# Designing a minibinder against red algal Vps29

The target is vacuolar protein sorting-associated protein 29 from Rhodophyta.

Target sequence: MVLVLAIGDFHVPHRSPGLPQRFKTLLAPGKIQYIFCTGNLSSSEIDEYLRSVSPDVHIVAGDLDSTYYPDKAIVNVGNLSFGICHGHQIIPRDSKSANEALRREMGVDVLITGNSHAVEVWQSNDGGIFVSPGSATGAYTTVNHTVSPPSFVLMDVQGSKVVTYNYILEDTGLRVARENFDSFK

Starting binder: MKRARIELFETEDGFVPFEEFDPGFSREEKEREIEEAIRDFYDGVEGLTEEEAEELLRQAKERIR

This is the structural model for those sequences.
């Protein structure tokens, strides 16, 4: 059991004052082994915060970040390879075939991308797993001007199996959706 | 592959579950998925008490056939 966090699109302070306190409580130090951050932090305080939560933090550059972070990363977790990029490179952003092409180009089992209006997880016919954590702060994206609730995705990785937990903080309260995937790798 | 989607919603009156299974799950398989999900929710969701989790599990088992 390896816990992996997918999170991104913070836009602090320009679009949001910070991560919801409810999420800070949920993301207590000591449980999450990997953080894959899709970018658009926009402050060093967010970088420092993420490193306080997990010993192994991988941050890629979003379209609004400086060139300090790499454009993409590939990290092995168990039997699976995880690719991380912000997603501003996917045109059209909502195209499943474009997302599938990027996964194949990166040669990874699980593709994690930001720059989406909402949290989403899905699997392609060839077994690829796609994870979009949405915006950690609920800042709307430049793509469609839609305001979405704050969200992130936790993953329990065991061998070729991934259980995803989509955490969404709606005005009415927390919503958690659990779904299981097997890459058969 | 057949998939199970299990959700937990926080409301003013407590936590409300939702379950959706692809075709082909046996009753025993559905029970296992629900047990695992509720255990995971109890471990990960602040504010869900042990008593609430046990009641959610009992009620979910009554709903599946």
């Amino acid at each position: 059991m390896v816990l992996v966090l997918a999170i991104g699109d913070f836009h602090v302070p320009h679009r949001s004052p910070g991560l919801p306190q409810r999420f800070k409580t949920l993301l207590a130090p000591g449980k999450i082994q990997y953080i894959f951050c899709t970018g658009n932090l926009s402050s060093s305080e967010i970088d420092e915060y993420l490193r306080s939560v997990s010993p192994d933090v991988h941050i890629v550059a979003g379209d609004l970040d400086s060139t300090y972070y790499p454009d993409k990363a590939i990290v092995n977790v168990g039997n699976l390879s995880f690719g991380i990029c912000h997603g501003h490179q996917i045109i059209p952003r909502d195209s499943k075939s474009a997302n599938e092409a990027l996964r194949r180009e990166m040669g990874v089992d699980v593709l994690i991308t930001g720059n989406s209006h909402a949290v989403e997880v899905w699997q392609s016919n060839d077994g690829g797993i796609f994870v979009s954590p949405g915006s950690a702060t609920g800042a709307y994206t430049t793509v469609n001007h839609t305001v979405s609730p704050p969200s992130f995705v936790l993953m329990d990785v065991q061998g070729s199996k991934v259980v995803t937990y989509n955490y969404i903080l709606e005005d009415t309260g927390l919503r958690v959706a659990r779904e299981n995937f097997d890459s058969f790798k | 592959m057949k998939r199970a989607r299990i959700e937990l919603f926080e409301t003013e009156d407590g936590f409300v579950p939702f379950e959706e299974f692809d075709p082909g799950f046996s009753r025993e398989e559905k029970e296992r998925e629900i047990e695992e999900a509720i255990r995971d929710f109890y471990d990960g969701v602040e504010g869900l008490t042990e008593e609430e989790a046990e009641e959610l599990l009992r009620q979910a088992k009554e709903r599946i056939r």

All structures and binding effects described here are computed rather than measured, and they may be mistaken.

Trial 1. Three binder mutations are made: Met1 to Ser, Phe9 to Trp and Ala53 to Met. The variant is predicted to bind more tightly than the starting design and becomes the reference. At the chain's tip, Ser1 keeps contact with target Phe184 but releases Phe181 and Asp182. Trp9, in the first strand, lies against target Arg175 as Phe did, perhaps offering it a broader aromatic face. Met53, in the second helix, stays clear of the target. Binder Gly44 gains a backbone hydrogen bond to target Tyr167, while binder Glu7 loses its salt bridge to Arg175. No single mutation can be credited.

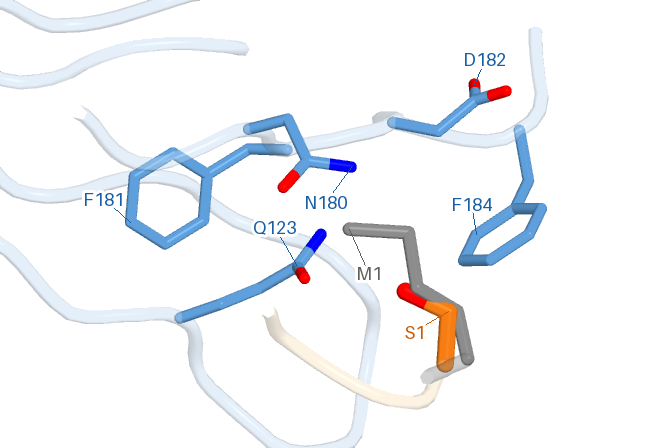
Met1 to Ser near target Phe181, Asp182 and Phe184, with the old side chain gray, the new one orange and target residues blue. In every panel, a dashed line is a polar contact in that particular model; the text counts only contacts that most of the models share.

Trial 2. Binder Phe41, in the first helix, is changed to His. The predicted loss is large, and the reference stands. Phe41 rests against target Val176 and Arg178, whereas with His the binder cannot be placed reliably. A smaller, more polar ring probably makes a poor cover for the valine and the hydrocarbon stem of the arginine.

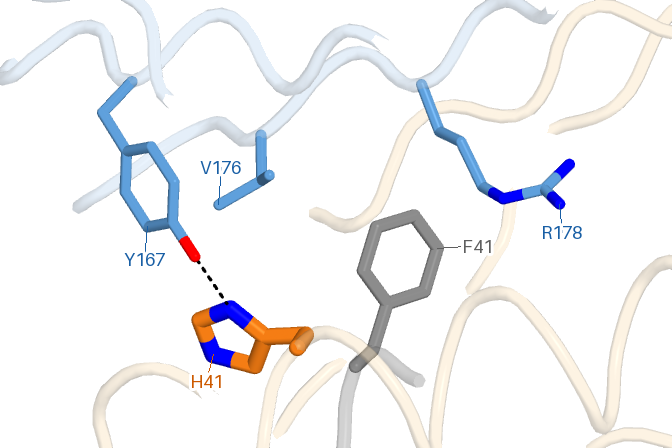
Phe41 to His, with target Tyr167, Val176 and Arg178.

Trial 3. The binder's first strand receives Arg5 to Asp, Ile6 to Leu and Leu8 to Ile. Computed binding goes down sharply, and the set is discarded. In the reference, Arg5 forms a salt bridge with target Glu179, while residues 6 and 8 pair backbone to backbone with target Arg178 and Val176. The variant has no dependable bound arrangement. Asp5 could repel Glu179, and the reshaped aliphatic side chains could unsettle the strand, but these effects cannot be separated.

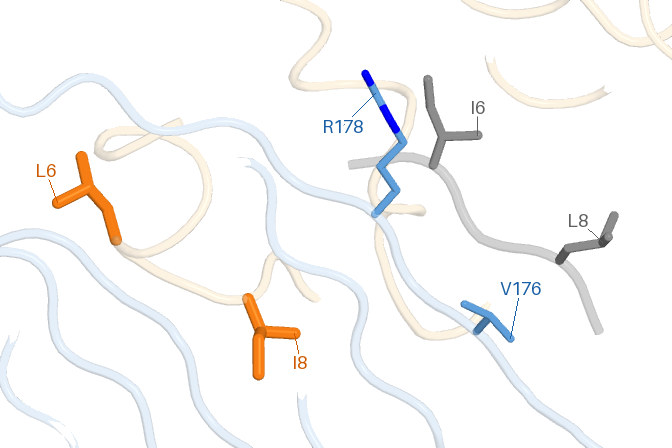
Leu8 to Ile and Ile6 to Leu, laid onto the earlier design's pose, with target Val176 and Arg178.

Trial 4. Gly44 to Leu alters the end of the binder's first helix. The modelled interface improves, and this variant becomes the reference. Gly44 offers only a backbone hydrogen bond to target Tyr167. Leucine keeps that bond and adds a side chain that settles against target Tyr165. The likely benefit is extra nonpolar surface buried on an aromatic ring without sacrificing the polar contact.

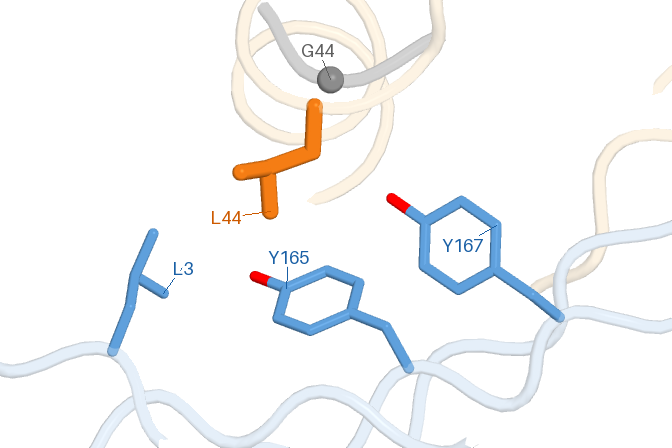
Gly44 to Leu, with target Leu3, Tyr165 and Tyr167.

Trial 5. Binder Glu10, at the end of the first strand, becomes Leu. The variant is predicted to bind far more weakly and is dropped. Glu10 makes a salt bridge with target Arg22, touches Gly173 and Leu174, and hydrogen-bonds to the Leu174 backbone in addition to the ordinary strand pairing. Leucine retains only the pairing and the contact with Leu174, and binder Glu46 also leaves target Thr25. The carboxylate appears to be an anchor that a nonpolar group cannot replace.

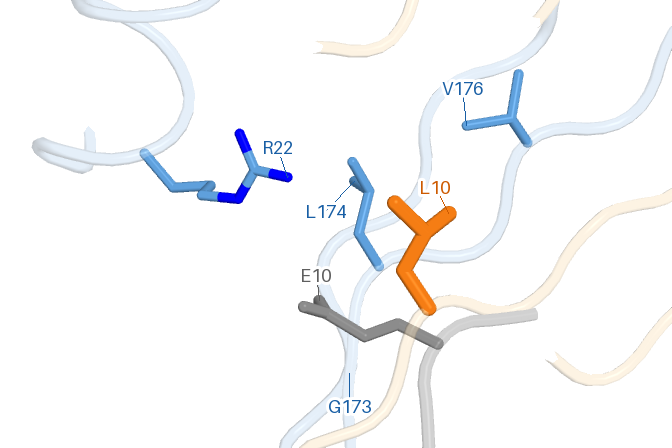
Glu10 to Leu, with target Arg22, Gly173, Leu174 and Val176.

Trial 6. Leu8 to Gln in the binder's first strand is combined with Ala37 to Tyr in its first helix. The predicted effect is strongly negative, so neither is kept. Leu8 pairs with the backbone of target Val176 and Ala37 sits against target Arg178, but the variant finds no well-defined position on the target. Glutamine may be too polar to support the strand, or tyrosine too bulky for the space alanine occupies.

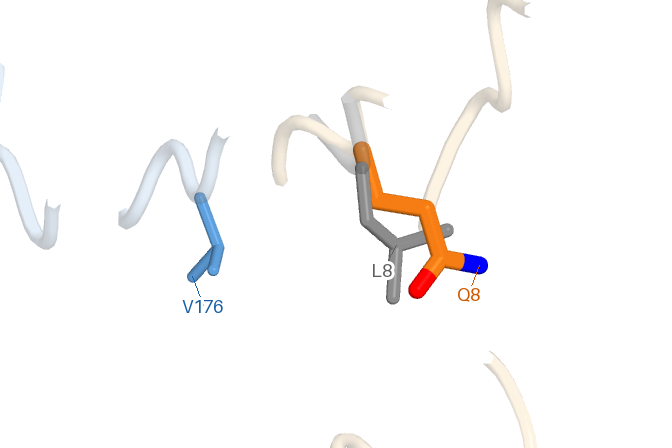
Leu8 to Gln, with target Val176.

Trial 7. The binder's first helix takes Glu33 to Met and Asp43 to Leu. Computed binding goes up, making this the new reference. Glu33 had hydrogen-bonded to target Asn180, whereas Met33 only grazes it and Arg178. Asp43 had brushed target Lys31, and Leu43 has no lasting partner. The additions lie elsewhere: binder Arg3 bonds to the backbone of target Val121, and binder Leu44 reaches target Leu3. Both new residues favor helices and might adjust how this one sits, but their own contacts do not explain the gain.

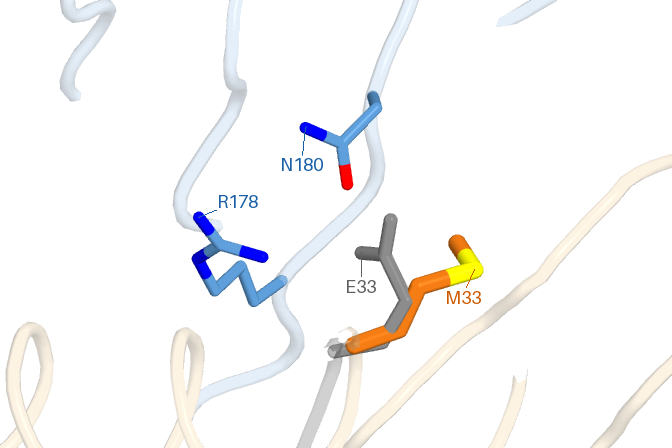
Glu33 to Met, with target Arg178 and Asn180.

Trial 8. In a binder loop, Ser26 is replaced by Thr. Predicted binding is essentially unchanged, and the reference keeps Ser. Neither residue makes a persistent contact with the target, so the added methyl group presumably has nothing to engage.

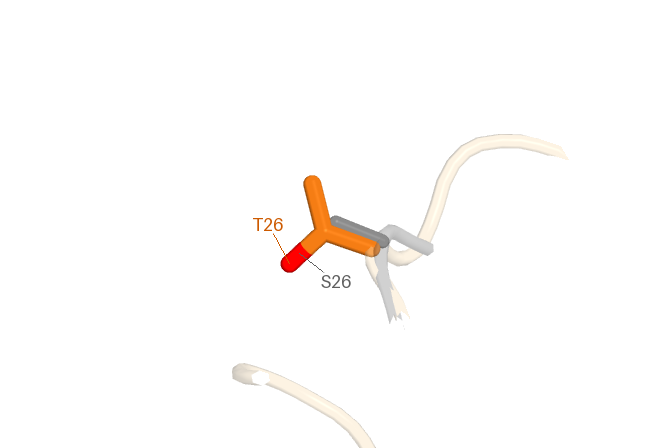
Ser26 to Thr, with no target residue close enough to draw.

Trial 9. Ile6 to Phe in the binder's first strand accompanies Tyr42 to Arg in its first helix. The result is a predicted loss, and both are set aside. Phe6 preserves the backbone pairing with target Arg178, and position 42 is out of contact in either form. However, binder Arg3 loses its bond to target Val121, and binder Glu46 lets go of target Arg22 and Thr25. These indirect losses suggest that one or both mutations shift the binder's own packing.

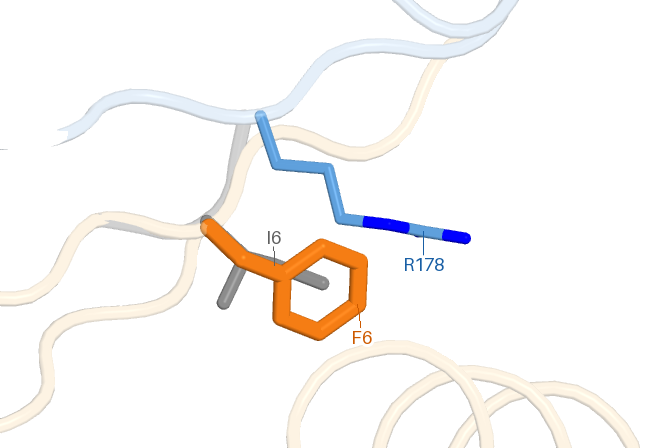
Ile6 to Phe, with target Arg178.

Trial 10. The binder mutations are Leu8 to Val, Met33 to Asp and Ala37 to Trp. The modelled interface deteriorates markedly, and the reference is retained. Val8 still pairs with target Val176, Asp33 only skims target Arg178, and Trp37 lies against that arginine as Ala did. Binder Ala4 gains a backbone bond to target Asn180. Against this, binder Phe41 leaves Arg178, binder Leu44 leaves target Leu3, and binder Arg3 leaves target Val121. The large indole may wedge the helix away, though the other two mutations could contribute.

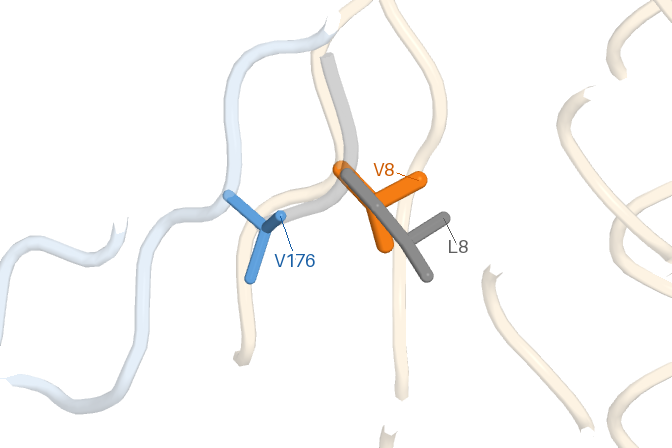
Leu8 to Val, with target Val176.

Trial 11. Arg65, the binder's C-terminal residue, is changed to Asn. The predicted effect is neutral, and the mutation is not adopted. Neither side chain engages the target steadily, which probably accounts for the indifference. Binder Leu44 loses its contact with target Leu3, at no evident cost.

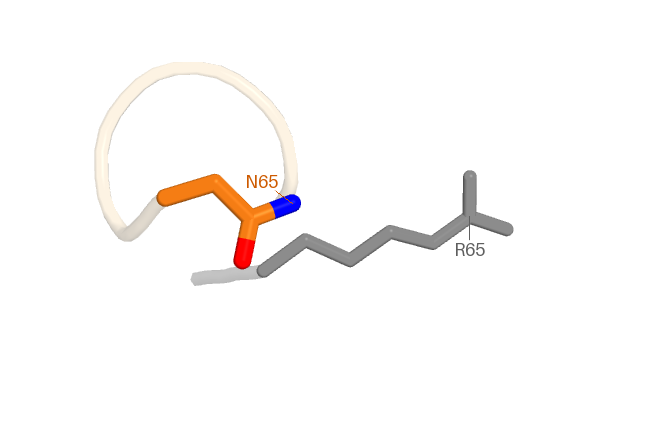
Arg65 to Asn, with no target residue close enough to draw.

Trial 12. Two binder glutamates are replaced: Glu7 to Arg in the first strand, and Glu46 to Ala in the loop after the first helix. The variant is predicted to bind more weakly and is not kept. Glu7 has its salt bridge with target Arg175 again in the current reference; Arg7 forfeits it and keeps only the contact with target Ala177. Ala46 touches target Leu26 in place of the backbone bond to Arg22 and the contact with Thr25. Binder Arg5 also loses its salt bridge, and binder Val45 leaves target Val176. Removing acidic groups from an arginine-rich surface is a plausible cause.

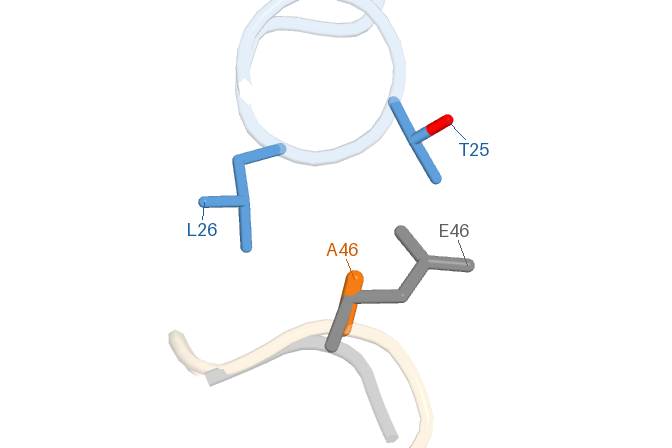
Glu46 to Ala, with target Thr25 and Leu26.

Trial 13. Binder Glu10 to Lys is paired with Glu46 to Met. A large predicted loss follows, leaving the reference in place. Lys10 keeps the strand pairing with target Leu174 but puts a positive charge near target Arg22, where there had been a salt bridge. Met46 trades target Arg22 and Thr25 for Val176, and binder Leu44 loses its bond to target Tyr167. Given trial 5, removing the Glu10 carboxylate could be enough to explain the drop.

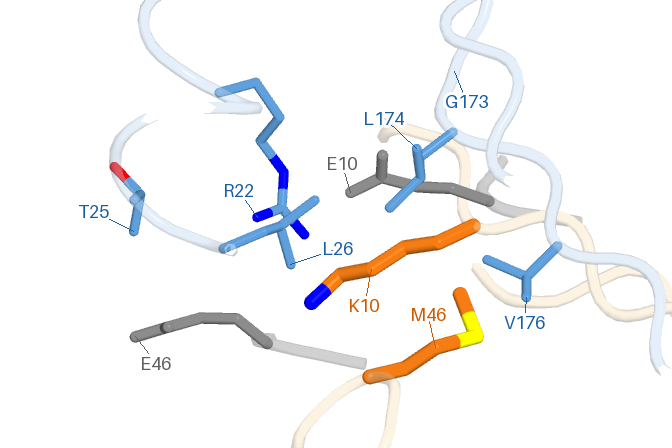
Glu10 to Lys and Glu46 to Met, with target Arg22, Thr25, Leu26, Leu174 and Val176.

Trial 14. The binder receives Ile6 to Val and Glu46 to Lys. Computed binding goes down, and the pair is rejected. Val6 maintains the backbone pairing with target Arg178. Lys46 gives up target Arg22 and Thr25, touches Leu26, and comes close to the like charge of Lys31. The salt bridge from binder Arg5 and the contact between binder Leu44 and target Leu3 also disappear. Repulsion may matter, though the smaller residue at position 6 cannot be excluded.

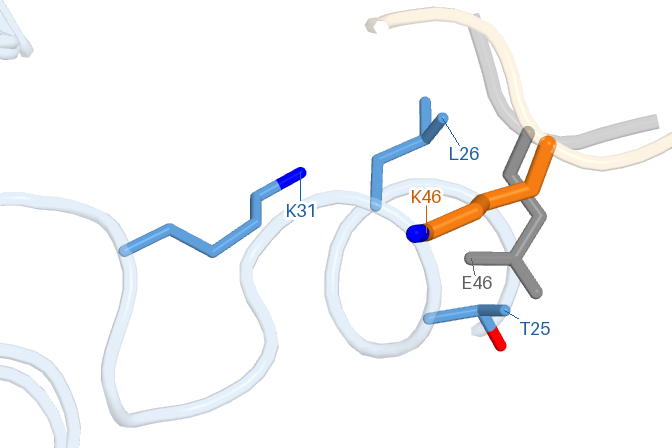
Glu46 to Lys, with target Thr25, Leu26 and Lys31.

Trial 15. Two aromatic residues enter the binder: Glu10 to Phe and Ala37 to Phe. The predicted effect is heavily negative, and the reference holds. Phe10 retains only the backbone pairing with target Leu174. Phe37 spreads over target Tyr165, Val176 and Arg178, but binder Asp40 and Phe41 both lose Arg178, and Asp40 approaches the like-charged target Asp156. Binder Leu43 and Leu44 find new contacts with target Lys31 and Leu154, while binder Arg3 loses target Val121. The helix seems to shift, and its new contacts apparently cannot offset the lost salt bridges.

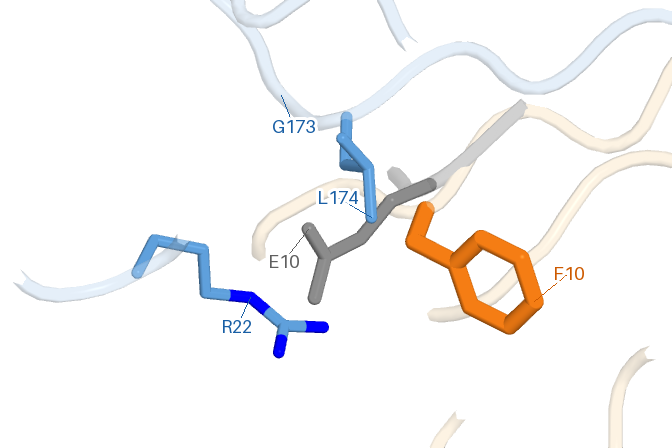
Glu10 to Phe, with target Arg22, Gly173 and Leu174.

Trial 16. Ala4 to Arg, Arg5 to His and Leu8 to Asp all fall in the binder's first strand. The variant is predicted to bind much more weakly and is discarded. In the reference, Ala4 lightly touches target Arg178, Glu179 and Asn180, Arg5 bridges to Glu179, and Leu8 pairs with target Val176. The variant's placement is too uncertain to assign contacts. Aspartate is a poor strand former and may disrupt the pairing, while the other mutations could add crowding or weaken charge attraction.

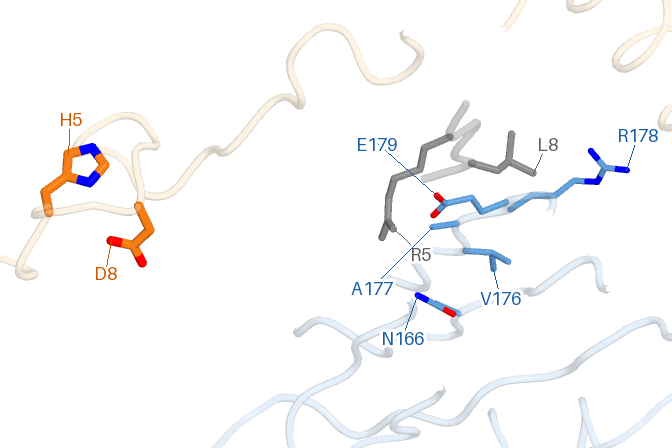
Leu8 to Asp and Arg5 to His, laid onto the earlier design's pose, with target Val176, Ala177, Arg178 and Glu179.

Trial 17. The binder mutations are Glu7 to Asp, Phe15 to Tyr in the second strand, and Glu36 to Gly in the first helix. The modelled interface deteriorates greatly, and none is carried forward. Asp7 keeps both contacts, with target Arg175 and Ala177, and Tyr15 turns a faint contact with target Arg22 into a hydrogen bond. Gly36 loses only a marginal contact with target Arg178. Yet binder Arg3, Arg5 and Val45 lose interactions with target Val121, Glu179 and Val176, respectively. The local contacts explain little; glycine may loosen the helix, or aspartate the strand.

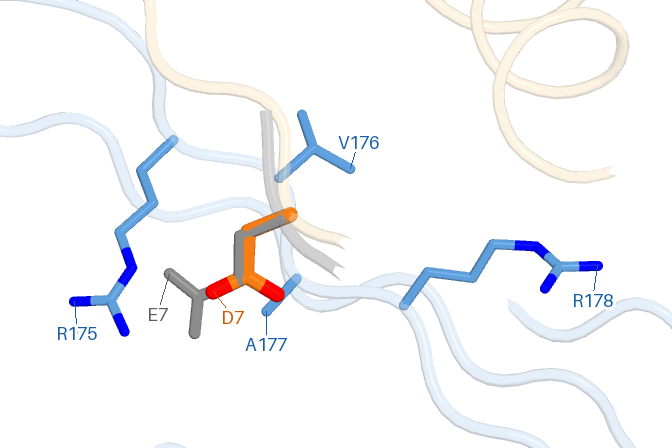
Glu7 to Asp, with target Arg175, Val176, Ala177 and Arg178.

Trial 18. Binder Glu46 is changed to Asn. Computed binding stays about level, and the reference keeps Glu. Asn46 preserves the backbone bond to target Arg22, hydrogen-bonds to Thr25 and touches Leu26, while binder Arg5 loses its salt bridge. Position 46 therefore seems not to need a negative charge. Unlike the Ala, Met and Lys variants, this one retains the contacts with Arg22 and Thr25.

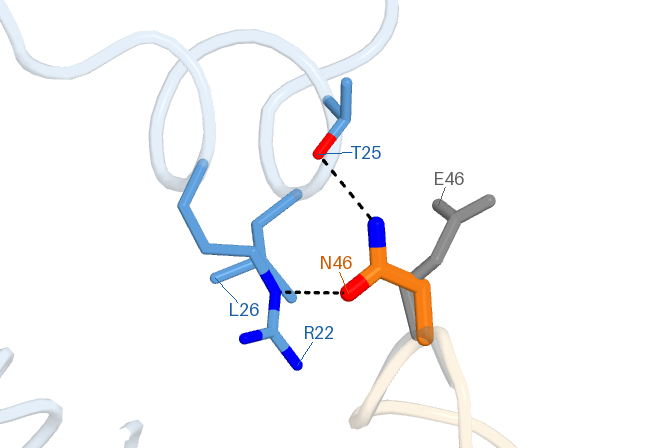
Glu46 to Asn, with target Arg22, Thr25 and Leu26.

The best design is the reference from trial 7. It carries Met1 to Ser, Phe9 to Trp, Glu33 to Met, Asp43 to Leu, Gly44 to Leu and Ala53 to Met. It has a confidently modelled interface and is predicted to bind far more tightly than the starting design.

Final binder: SKRARIELWETEDGFVPFEEFDPGFSREEKERMIEEAIRDFYLLVEGLTEEEMEELLRQAKERIR

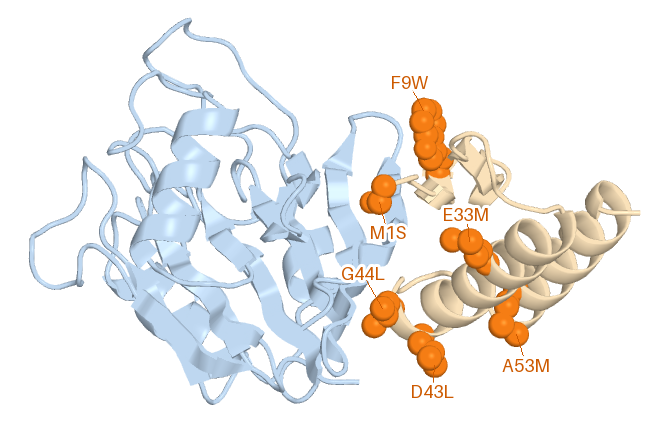
The whole final complex, with the target pale blue, the binder pale orange and side chains that differ from the start as orange spheres.

The predictions favor a binder that lays a strand along target Leu174 to Arg178, paired through the backbones of binder residues 6, 8 and 10. Glu10 is the best-supported polar anchor, engaging target Arg22 and the Leu174 backbone. The favored design also matches charges along this surface, with binder Arg3 and Arg5 facing target Glu179, binder Glu7 facing Arg175, and binder Asp40 facing Arg178. An aromatic residue at binder position 9 lies against Arg175.

Beside the strand, the predictions favor nonpolar cover for target Tyr165 and Val176. Single mutations support Phe over His at binder position 41 and Leu over Gly at 44. At 46, either Glu or Asn maintains contact with target Arg22 and Thr25, and the changes tried at 26 and 65 make little predicted difference.

The clearest things to avoid are removing the Glu10 carboxylate and making position 41 more polar. Every variant that replaces Ile6 or Leu8, or puts an aromatic ring in place of Ala37, is also predicted to bind more weakly, as are those with a positive charge at 7 or 46. Those changes always come with other mutations, so the case against each is less certain.